The starting design was a 113-residue nanobody modelled against an Smr/MutS family protein from Myxococcia.

Target sequence: MPPPAGGRAFVSPSKAAEPLLLEREANGLVLGKRPKAHRSILDALEDPRLEVDAKCDLHGHTAREAEREVLRFVRECQSRGKRWVLIIVGKGKHSAGGKPTLQSSVADALAKRAPARYVLAFRTAPRHLGGAGALVARLVDRL

Starting nanobody: QVQLQESGGGLVQPGGSLRLSCAASGTDFSFSTMGWYRQAPGKERELVASILSSGAAKYAESVEGRFTISRDNVKNTLYLQMNSLKPEDTAMYYCRDGYTSSWGQGTQVTVSS

In silico complex, binder last:
């Protein structure tokens, strides 16, 4: 029998996961999602009243440091039943050296198979959560 | 309830050293991003140093090379070793837990002849 309406609707993080689908807009906004991510989750990522359960501040750190930290962060938060998390990356601007911004590097990292086990969707944060300086993510529910 | 308690502040001569401590409880310290901030009278609070759960650290330019942030995940304690102190380092120093956005009450550091 399927669970009742309002029950858990998402897969376990222990199930093998594919990378998230990563979409980048010309204005710098990013969206990463599972192929069949529910529209209500995607809508909630843009909600101007969204509140987060935990935060991880990666501002000023290298991409390599941030990739390691964000994997630990989403895994630990998911195991503790956190649903909405904020990842602070700082605002990247034009790179004189052509290097990707920290937001771009962290978005790529979150979409990889290992972190994707814990993440349903993420996007550039809405303005009240830091806008382009942050990513907001919805994690897989704890069983 | 998250509690952050700073200690180790005091009065020191220029060129001296202090070690600040921040005991944390009610948070998942071992995976939290932690930081030290300071606020001088009449000025805004500013970041001094931050440290990821991995141990990777960053510093404000004004303290780099003189201050060292570290953490003890067994004792749930954050540290700031402050060397070669200058009068401009005089401020109230605050511990911050980035996971919950919680602040401690602060410990005063005064660098004066």
């Amino acid at each position: 029998m399927p669970p009742p309406a309002g029950g858990r609707a998402f897969v376990s993080p222990s199930k093998a996961a594919e990378p998230l689908l990563l979409e980048r807009e010309a204005n710098g906004l990013v969206l990463g999602k599972r192929p069949k991510a529910h529209r209500s989750i995607l809508d909630a990522l843009e909600d101007p009243r969204l509140e987060v359960d935990a935060k991880c501040d990666l501002h000023g750190h290298t991409a390599r440091e941030a990739e390691r930290e964000v994997l630990r962060f989403v895994r630990e938060c998911q195991s503790r039943g956190k649903r909405w998390v904020l990842i602070i990356v700082g605002k990247g601007k034009h790179s004189a050296g052509g290097k990707p911004t920290l937001q771009s590097s962290v978005a790529d990292a979150l979409a990889k198979r290992a972190p994707a086990r814990y993440v349903l969707a993420f996007r550039t944060a809405p303005r009240h959560l830091g806008g382009a300086g942050a990513l907001v993510a919805r994690l897989v529910d704890r069983l | 309830q998250v509690q952050l308690q700073e200690s180790g502040g005091g009065l020191v001569q220029p060129g001296g050293s202090l070690r600040l401590s921040c005991a944390a409880s009610g948070t998942d310290f071992s995976f939290s991003t932690m930081g030290w901030y300071r606020q001088a009278p009449g000025k805004e609070r500013e970041l001094v140093a931050s440290i990821l759960s991995s141990g990777a650290a960053k510093y404000a330019e004004s303290v780099e090379g003189r201050f060292t942030i570290s953490r003890d995940n067994v004792k749930n304690t954050l540290y700031l070793q402050m060397n070669s102190l200058k009068p401009e380092d005089t401020a109230m120093y605050y511990c911050r837990d980035g996971y919950t956005s919680s602040w401690g009450q602060g410990t005063q550091v005064t660098v004066s002849s």

All structures and outcomes here are computed predictions, untested by experiment. Residues are numbered sequentially along each chain, not by an antibody scheme.

In the binder's CDR1, Asp28 formed a salt bridge with target Arg80, and Phe31 lay against target Glu76 and Arg80. CDR2 covered the target's His59–His61 loop and the helix bearing Glu65, Glu69 and Arg72. In CDR3, Tyr99 rested on target Ala54 and Phe73 and made a backbone-to-backbone hydrogen bond with Lys55 in a target strand. This design was the first baseline.

## Mutant 1: Lys58→Glu

With Lys58→Glu, the nanobody was predicted to bind worse. The lysine had lain along the target's His59–His61 loop, hydrogen bonding to His59. The mutant could not be placed reliably, perhaps because a shorter, acidic side chain could not replace those contacts.

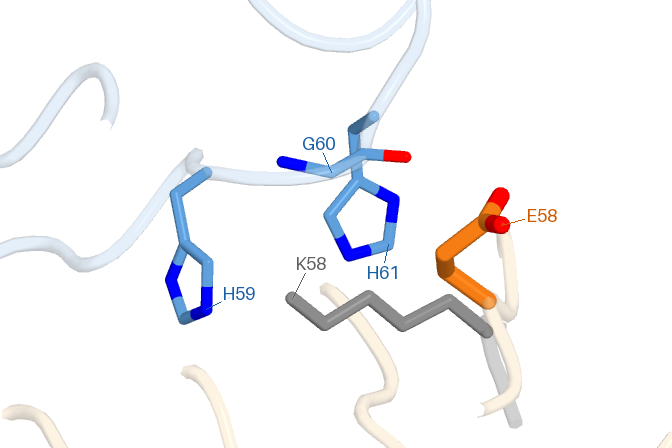
Lys58→Glu beside target His59, Gly60 and His61, with the old side chain gray, the new one orange and target residues blue. Dashes in these pictures mark polar contacts in a single prediction; a bond that most other predictions lack is treated as absent in the text.

## Mutant 2: Lys58→Arg, Gly98→Ser

Combining Lys58→Arg with Gly98→Ser gave a mutant predicted to bind far better, and it became the baseline. Arg58 hydrogen bonded to the backbone of target Gly60 rather than His59, Ser98 only brushed the target, and binder Thr33 gained a hydrogen bond to target Glu69. Arginine's broad donor group may suit the loop's carbonyls, though neither substitution was tested alone.

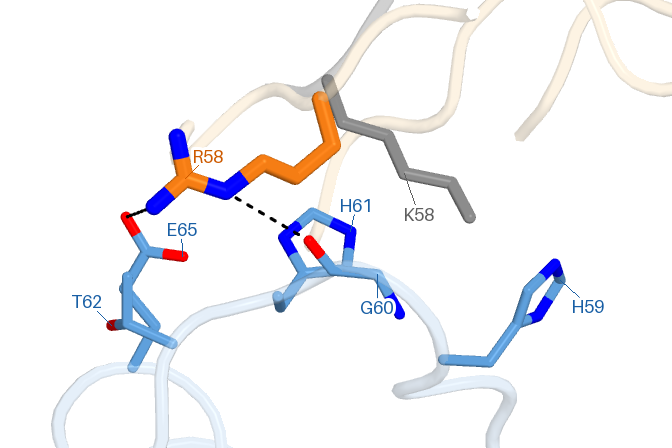
Lys58→Arg near target His59, Gly60 and His61.

## Mutant 3: Thr33→Asp, Leu52→Ile

Thr33→Asp with Leu52→Ile was predicted to be very harmful, leaving no dependable binding pose. Thr33 had touched target Asp57 and Glu69, which could repel an aspartate. Isoleucine may also have disturbed Leu52's fit against target His61, Glu65 and Glu69.

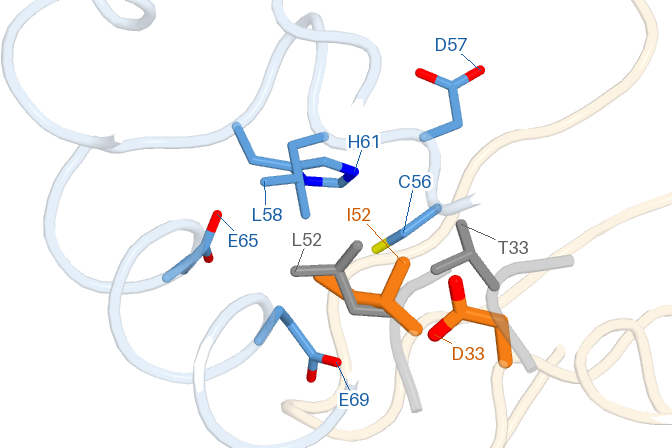
Thr33→Asp and Leu52→Ile among target Asp57, His61, Glu65 and Glu69.

## Mutant 4: Ser98→Glu, Tyr99→Trp

The mutant carrying Ser98→Glu and Tyr99→Trp was predicted to bind far more weakly. Its placement was uncertain. Glutamate may have been repelled by target Asp57, or tryptophan may have been too bulky for the tyrosine's site on target Ala54, Phe73 and Cys77.

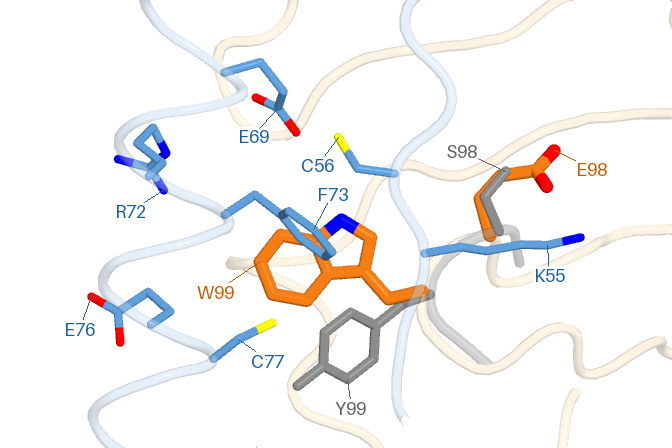
Ser98→Glu and Tyr99→Trp near target Lys55, Phe73 and Cys77.

## Mutant 5: Ser54→Tyr, Ser98→Tyr

Much worse binding was predicted for Ser54→Tyr plus Ser98→Tyr. Both serines had only grazed the target, and the mutant found no convincing pose. Light contact need not mean there is room for an aromatic ring.

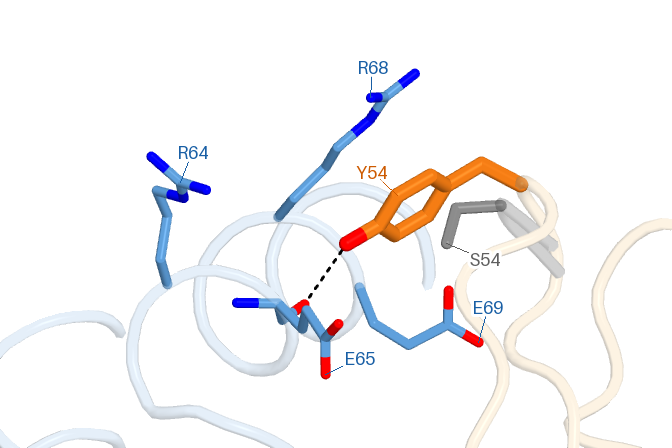
Ser54→Tyr beside target Glu65, Arg68 and Glu69.

## Mutant 6: Asp28→Ser, Ala56→Asn

Together, Asp28→Ser and Ala56→Asn were predicted to be very harmful. No reliable complex emerged. Serine removed the charge that had paired with target Arg80, a plausible cost, while asparagine enlarged a side chain that had sat against target Glu65.

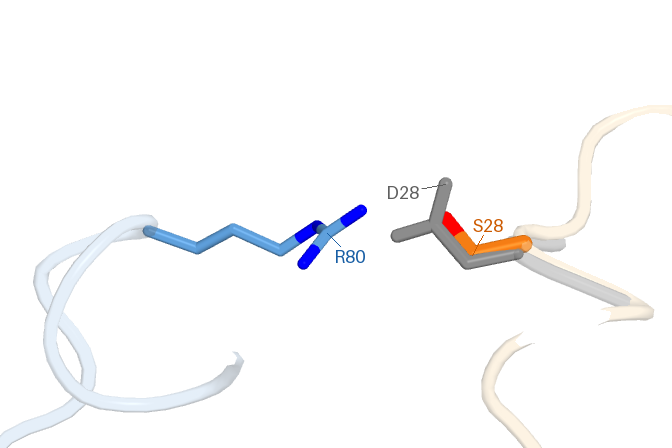
Asp28→Ser near target Arg80, with the mutant laid onto the baseline's pose.

## Mutant 7: Ser30→Thr, Tyr99→Lys

With Ser30→Thr and Tyr99→Lys, the design was predicted to bind far worse. Thr30 made no lasting contact. Lys99 kept the backbone bond and formed a salt bridge with target Glu76, but left target Phe73 and Cys77, while binder Phe31 lost target Arg80. The new charge pair apparently could not repay the lost packing.

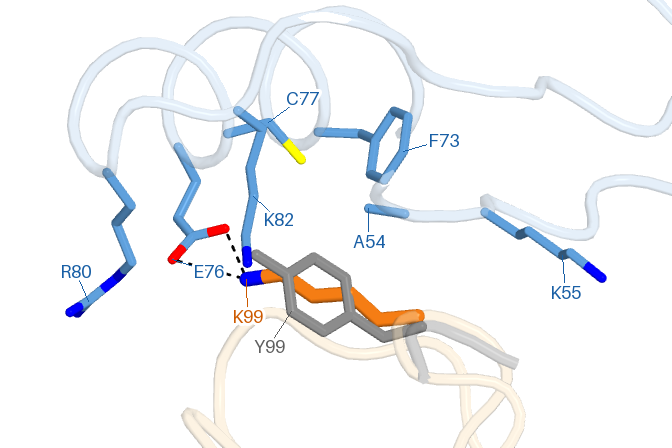
Tyr99→Lys among target Ala54, Phe73, Glu76 and Cys77.

## Mutant 8: Ser54→Thr, Tyr99→Leu

Ser54→Thr with Tyr99→Leu was predicted to be helpful, and both joined the baseline. The backbone of Thr54 hydrogen bonded to target Glu69. Leu99 retained the backbone bond to target Lys55 and contact with target Phe73, suggesting that an aromatic ring was unnecessary. Either substitution could have supplied the gain.

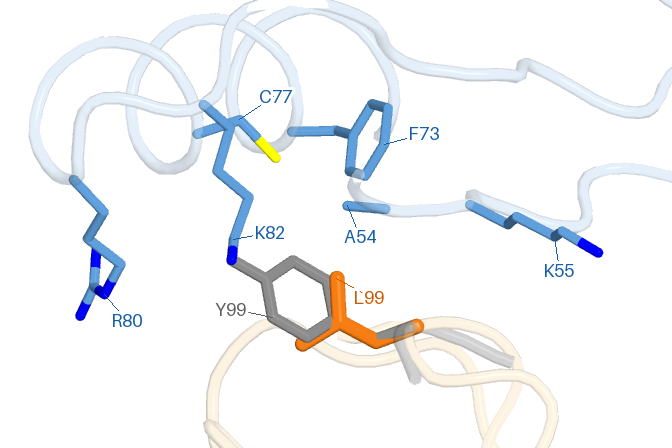
Tyr99→Leu beside target Ala54, Lys55 and Phe73.

## Mutant 9: Ala57→Tyr

The Ala57→Tyr mutant was predicted to bind more weakly. Like alanine, tyrosine merely skimmed target His61. Binder Arg58 lost a bond it made in this baseline to the backbone of target His59, and Leu99 slipped off target Phe73, hinting that the added bulk shifted the interface.

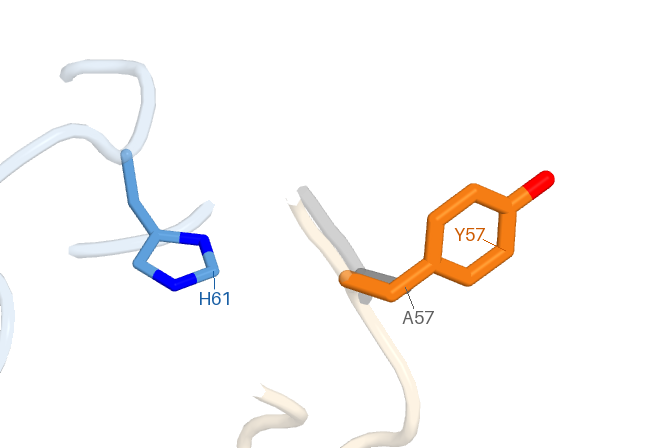
Ala57→Tyr next to target His61.

## Mutant 10: Leu52→Ile

On its own, Leu52→Ile was predicted to be very harmful. Leucine had nestled among target His61, Glu65 and Glu69, whereas the mutant had no trustworthy pose. Isoleucine is similarly hydrophobic but branches nearer the backbone, so shape probably mattered. This substitution could have sufficed to undermine mutant 3.

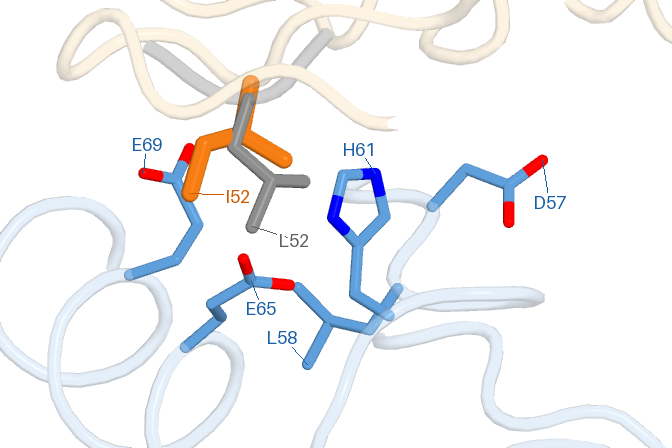
Leu52→Ile among target His61, Glu65 and Glu69.

## Mutant 11: Phe31→Arg

Far weaker binding was predicted for Phe31→Arg. The ring had covered target Glu76 and Arg80, and without it the binder's position was unresolved. Arginine probably sacrificed that packing while bringing a like charge near target Arg80.

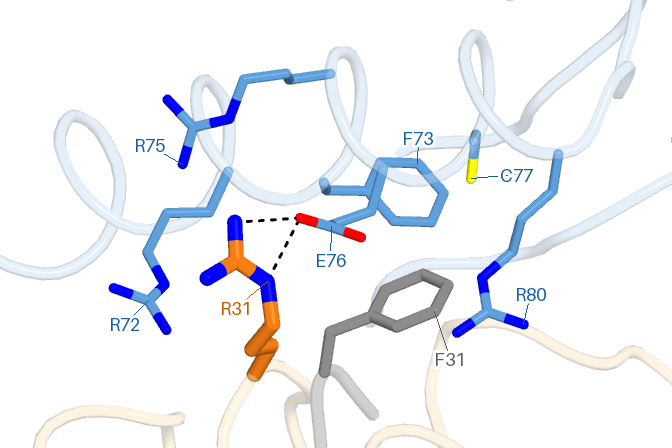
Phe31→Arg near target Glu76 and Arg80.

## Mutant 12: Ala56→Asn, Leu99→Tyr

A mutant pairing Ala56→Asn with the reversion Leu99→Tyr was predicted to bind worse. Asn56 still touched target Glu65, and Tyr99 regained target Ala54 and Cys77, so the contacts did not explain the decline.

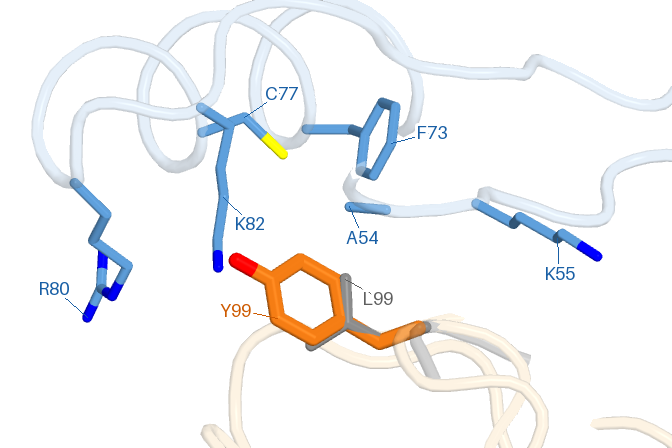
Leu99→Tyr beside target Ala54, Phe73 and Cys77.

## Mutant 13: Ser50→His

The Ser50→His mutant was predicted to bind more tightly and became the baseline. Histidine kept the serine's hydrogen bond to target His61 and also leaned on target Asp57. Its ring seemed to fill spare space without giving up a polar partner.

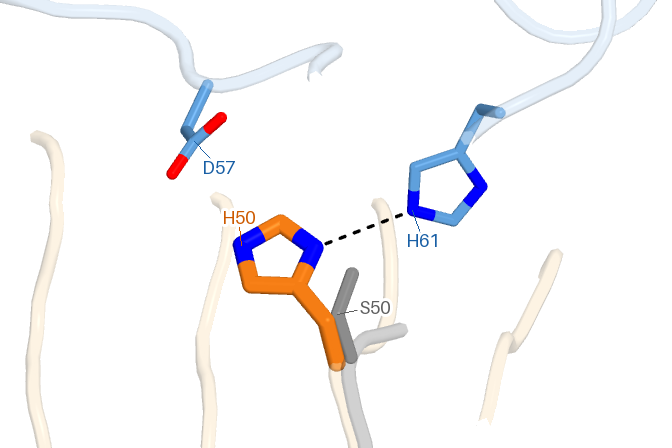
Ser50→His near target Asp57 and His61.

## Mutant 14: Ser98→Leu, Leu99→Asn

Ser98→Leu plus Leu99→Asn was predicted to be very harmful. Leu98 reached target Asp57, and Asn99 hydrogen bonded to the target strand but left target Ala54 and Phe73. Binder Thr33 also lost contact with target Glu69. Polar bonds may have been a poor trade for nonpolar packing.

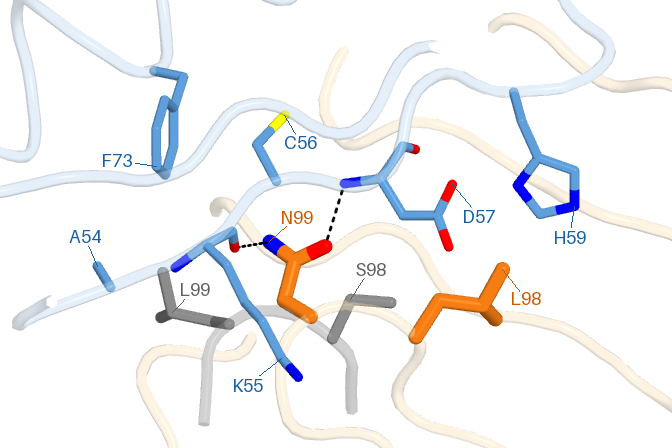
Ser98→Leu and Leu99→Asn near target Lys55, Asp57 and Phe73.

## Mutant 15: Phe31→Tyr, Thr33→Gln

With Phe31→Tyr and Thr33→Gln, binding was predicted to stay about the same, so the baseline stood. Tyr31 added target Phe73 and Cys77 to its contacts, while Gln33 reached target Cys56 and hydrogen bonded to target Glu69. The extra contacts brought no evident benefit.

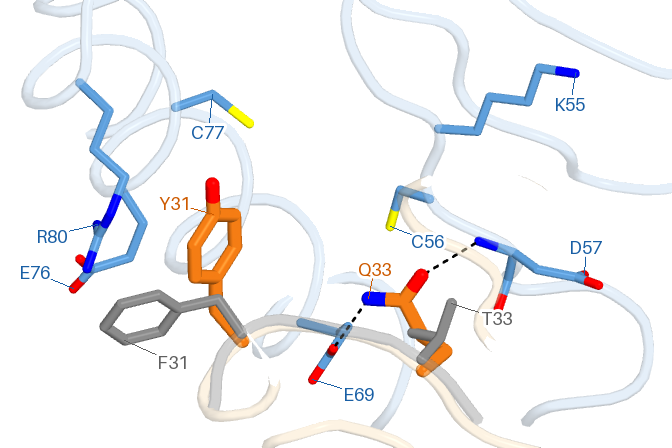
Phe31→Tyr and Thr33→Gln among target Cys56, Glu69, Glu76 and Arg80.

## Mutant 16: Thr33→Asn, Leu99→Gln

Much weaker binding was predicted for Thr33→Asn with Leu99→Gln. Asn33 lost contact with target Glu69, and Gln99 lost both target Phe73 and the backbone bond to target Lys55. New contacts with target Asp57, including a salt bridge from binder Arg96, apparently did not compensate.

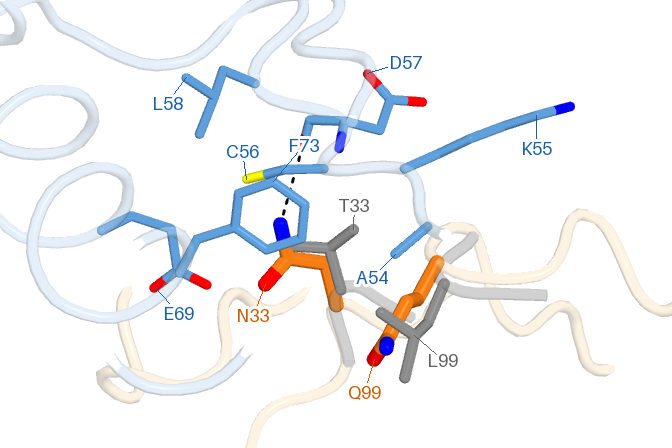
Thr33→Asn and Leu99→Gln near target Lys55, Asp57, Glu69 and Phe73.

## Mutant 17: Phe31→Leu, Leu99→Val

Phe31→Leu with Leu99→Val was predicted to be harmful. Leu31 kept the ring's partners, but the shorter Val99 lost target Ala54, Phe73 and the backbone bond to Lys55. Insufficient reach was a plausible cause, although contacts also shifted elsewhere in CDR1 and CDR3.

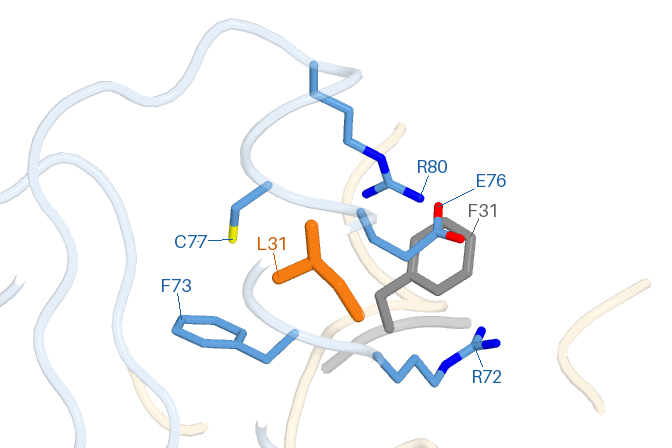
Phe31→Leu beside target Glu76, Cys77 and Arg80.

## The resulting design

Mutant 13 was the best overall and was predicted to bind far better than the start. It carried Ser50→His, Ser54→Thr, Lys58→Arg, Gly98→Ser and Tyr99→Leu.

Final sequence: QVQLQESGGGLVQPGGSLRLSCAASGTDFSFSTMGWYRQAPGKERELVAHILSTGAARYAESVEGRFTISRDNVKNTLYLQMNSLKPEDTAMYYCRDSLTSSWGQGTQVTVSS

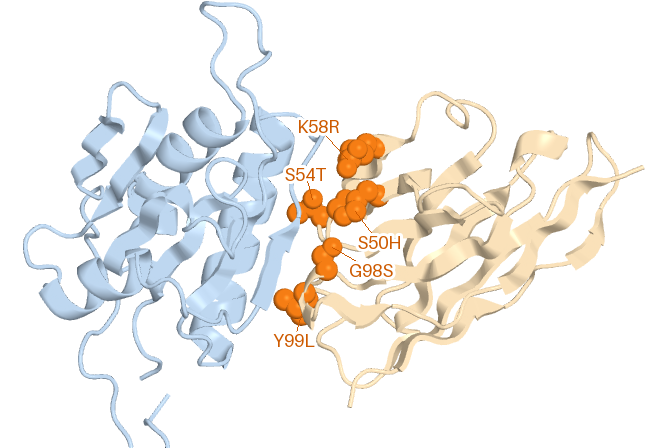
The final complex, with the target pale blue, the binder pale orange and side chains that differ from the start as orange spheres.

Against this target, the predictions favored a closely fitted CDR2. The clearest evidence, from single substitutions, supported binder Leu52 against target His61, Glu65 and Glu69, and binder His50 beside target Asp57 and His61. The preferred designs also placed a long hydrogen-bond donor, Arg58, on the target loop, and small polar residues, Ser53 and Thr54, at target Glu69.

Elsewhere on the binder, they favored an acidic residue at 28 facing target Arg80, an aromatic ring at 31, a neutral polar residue at 33, and leucine at 99, reaching target Phe73 while its backbone paired with target Lys55. These preferences were less certain because most were tested in pairs.

The substitutions to avoid were isoleucine at binder position 52, arginine at 31, tyrosine at 57 and glutamate at 58. Paired substitutions also cast doubt on large residues at 98 and on charged, amide-bearing, very bulky or short ones at 99.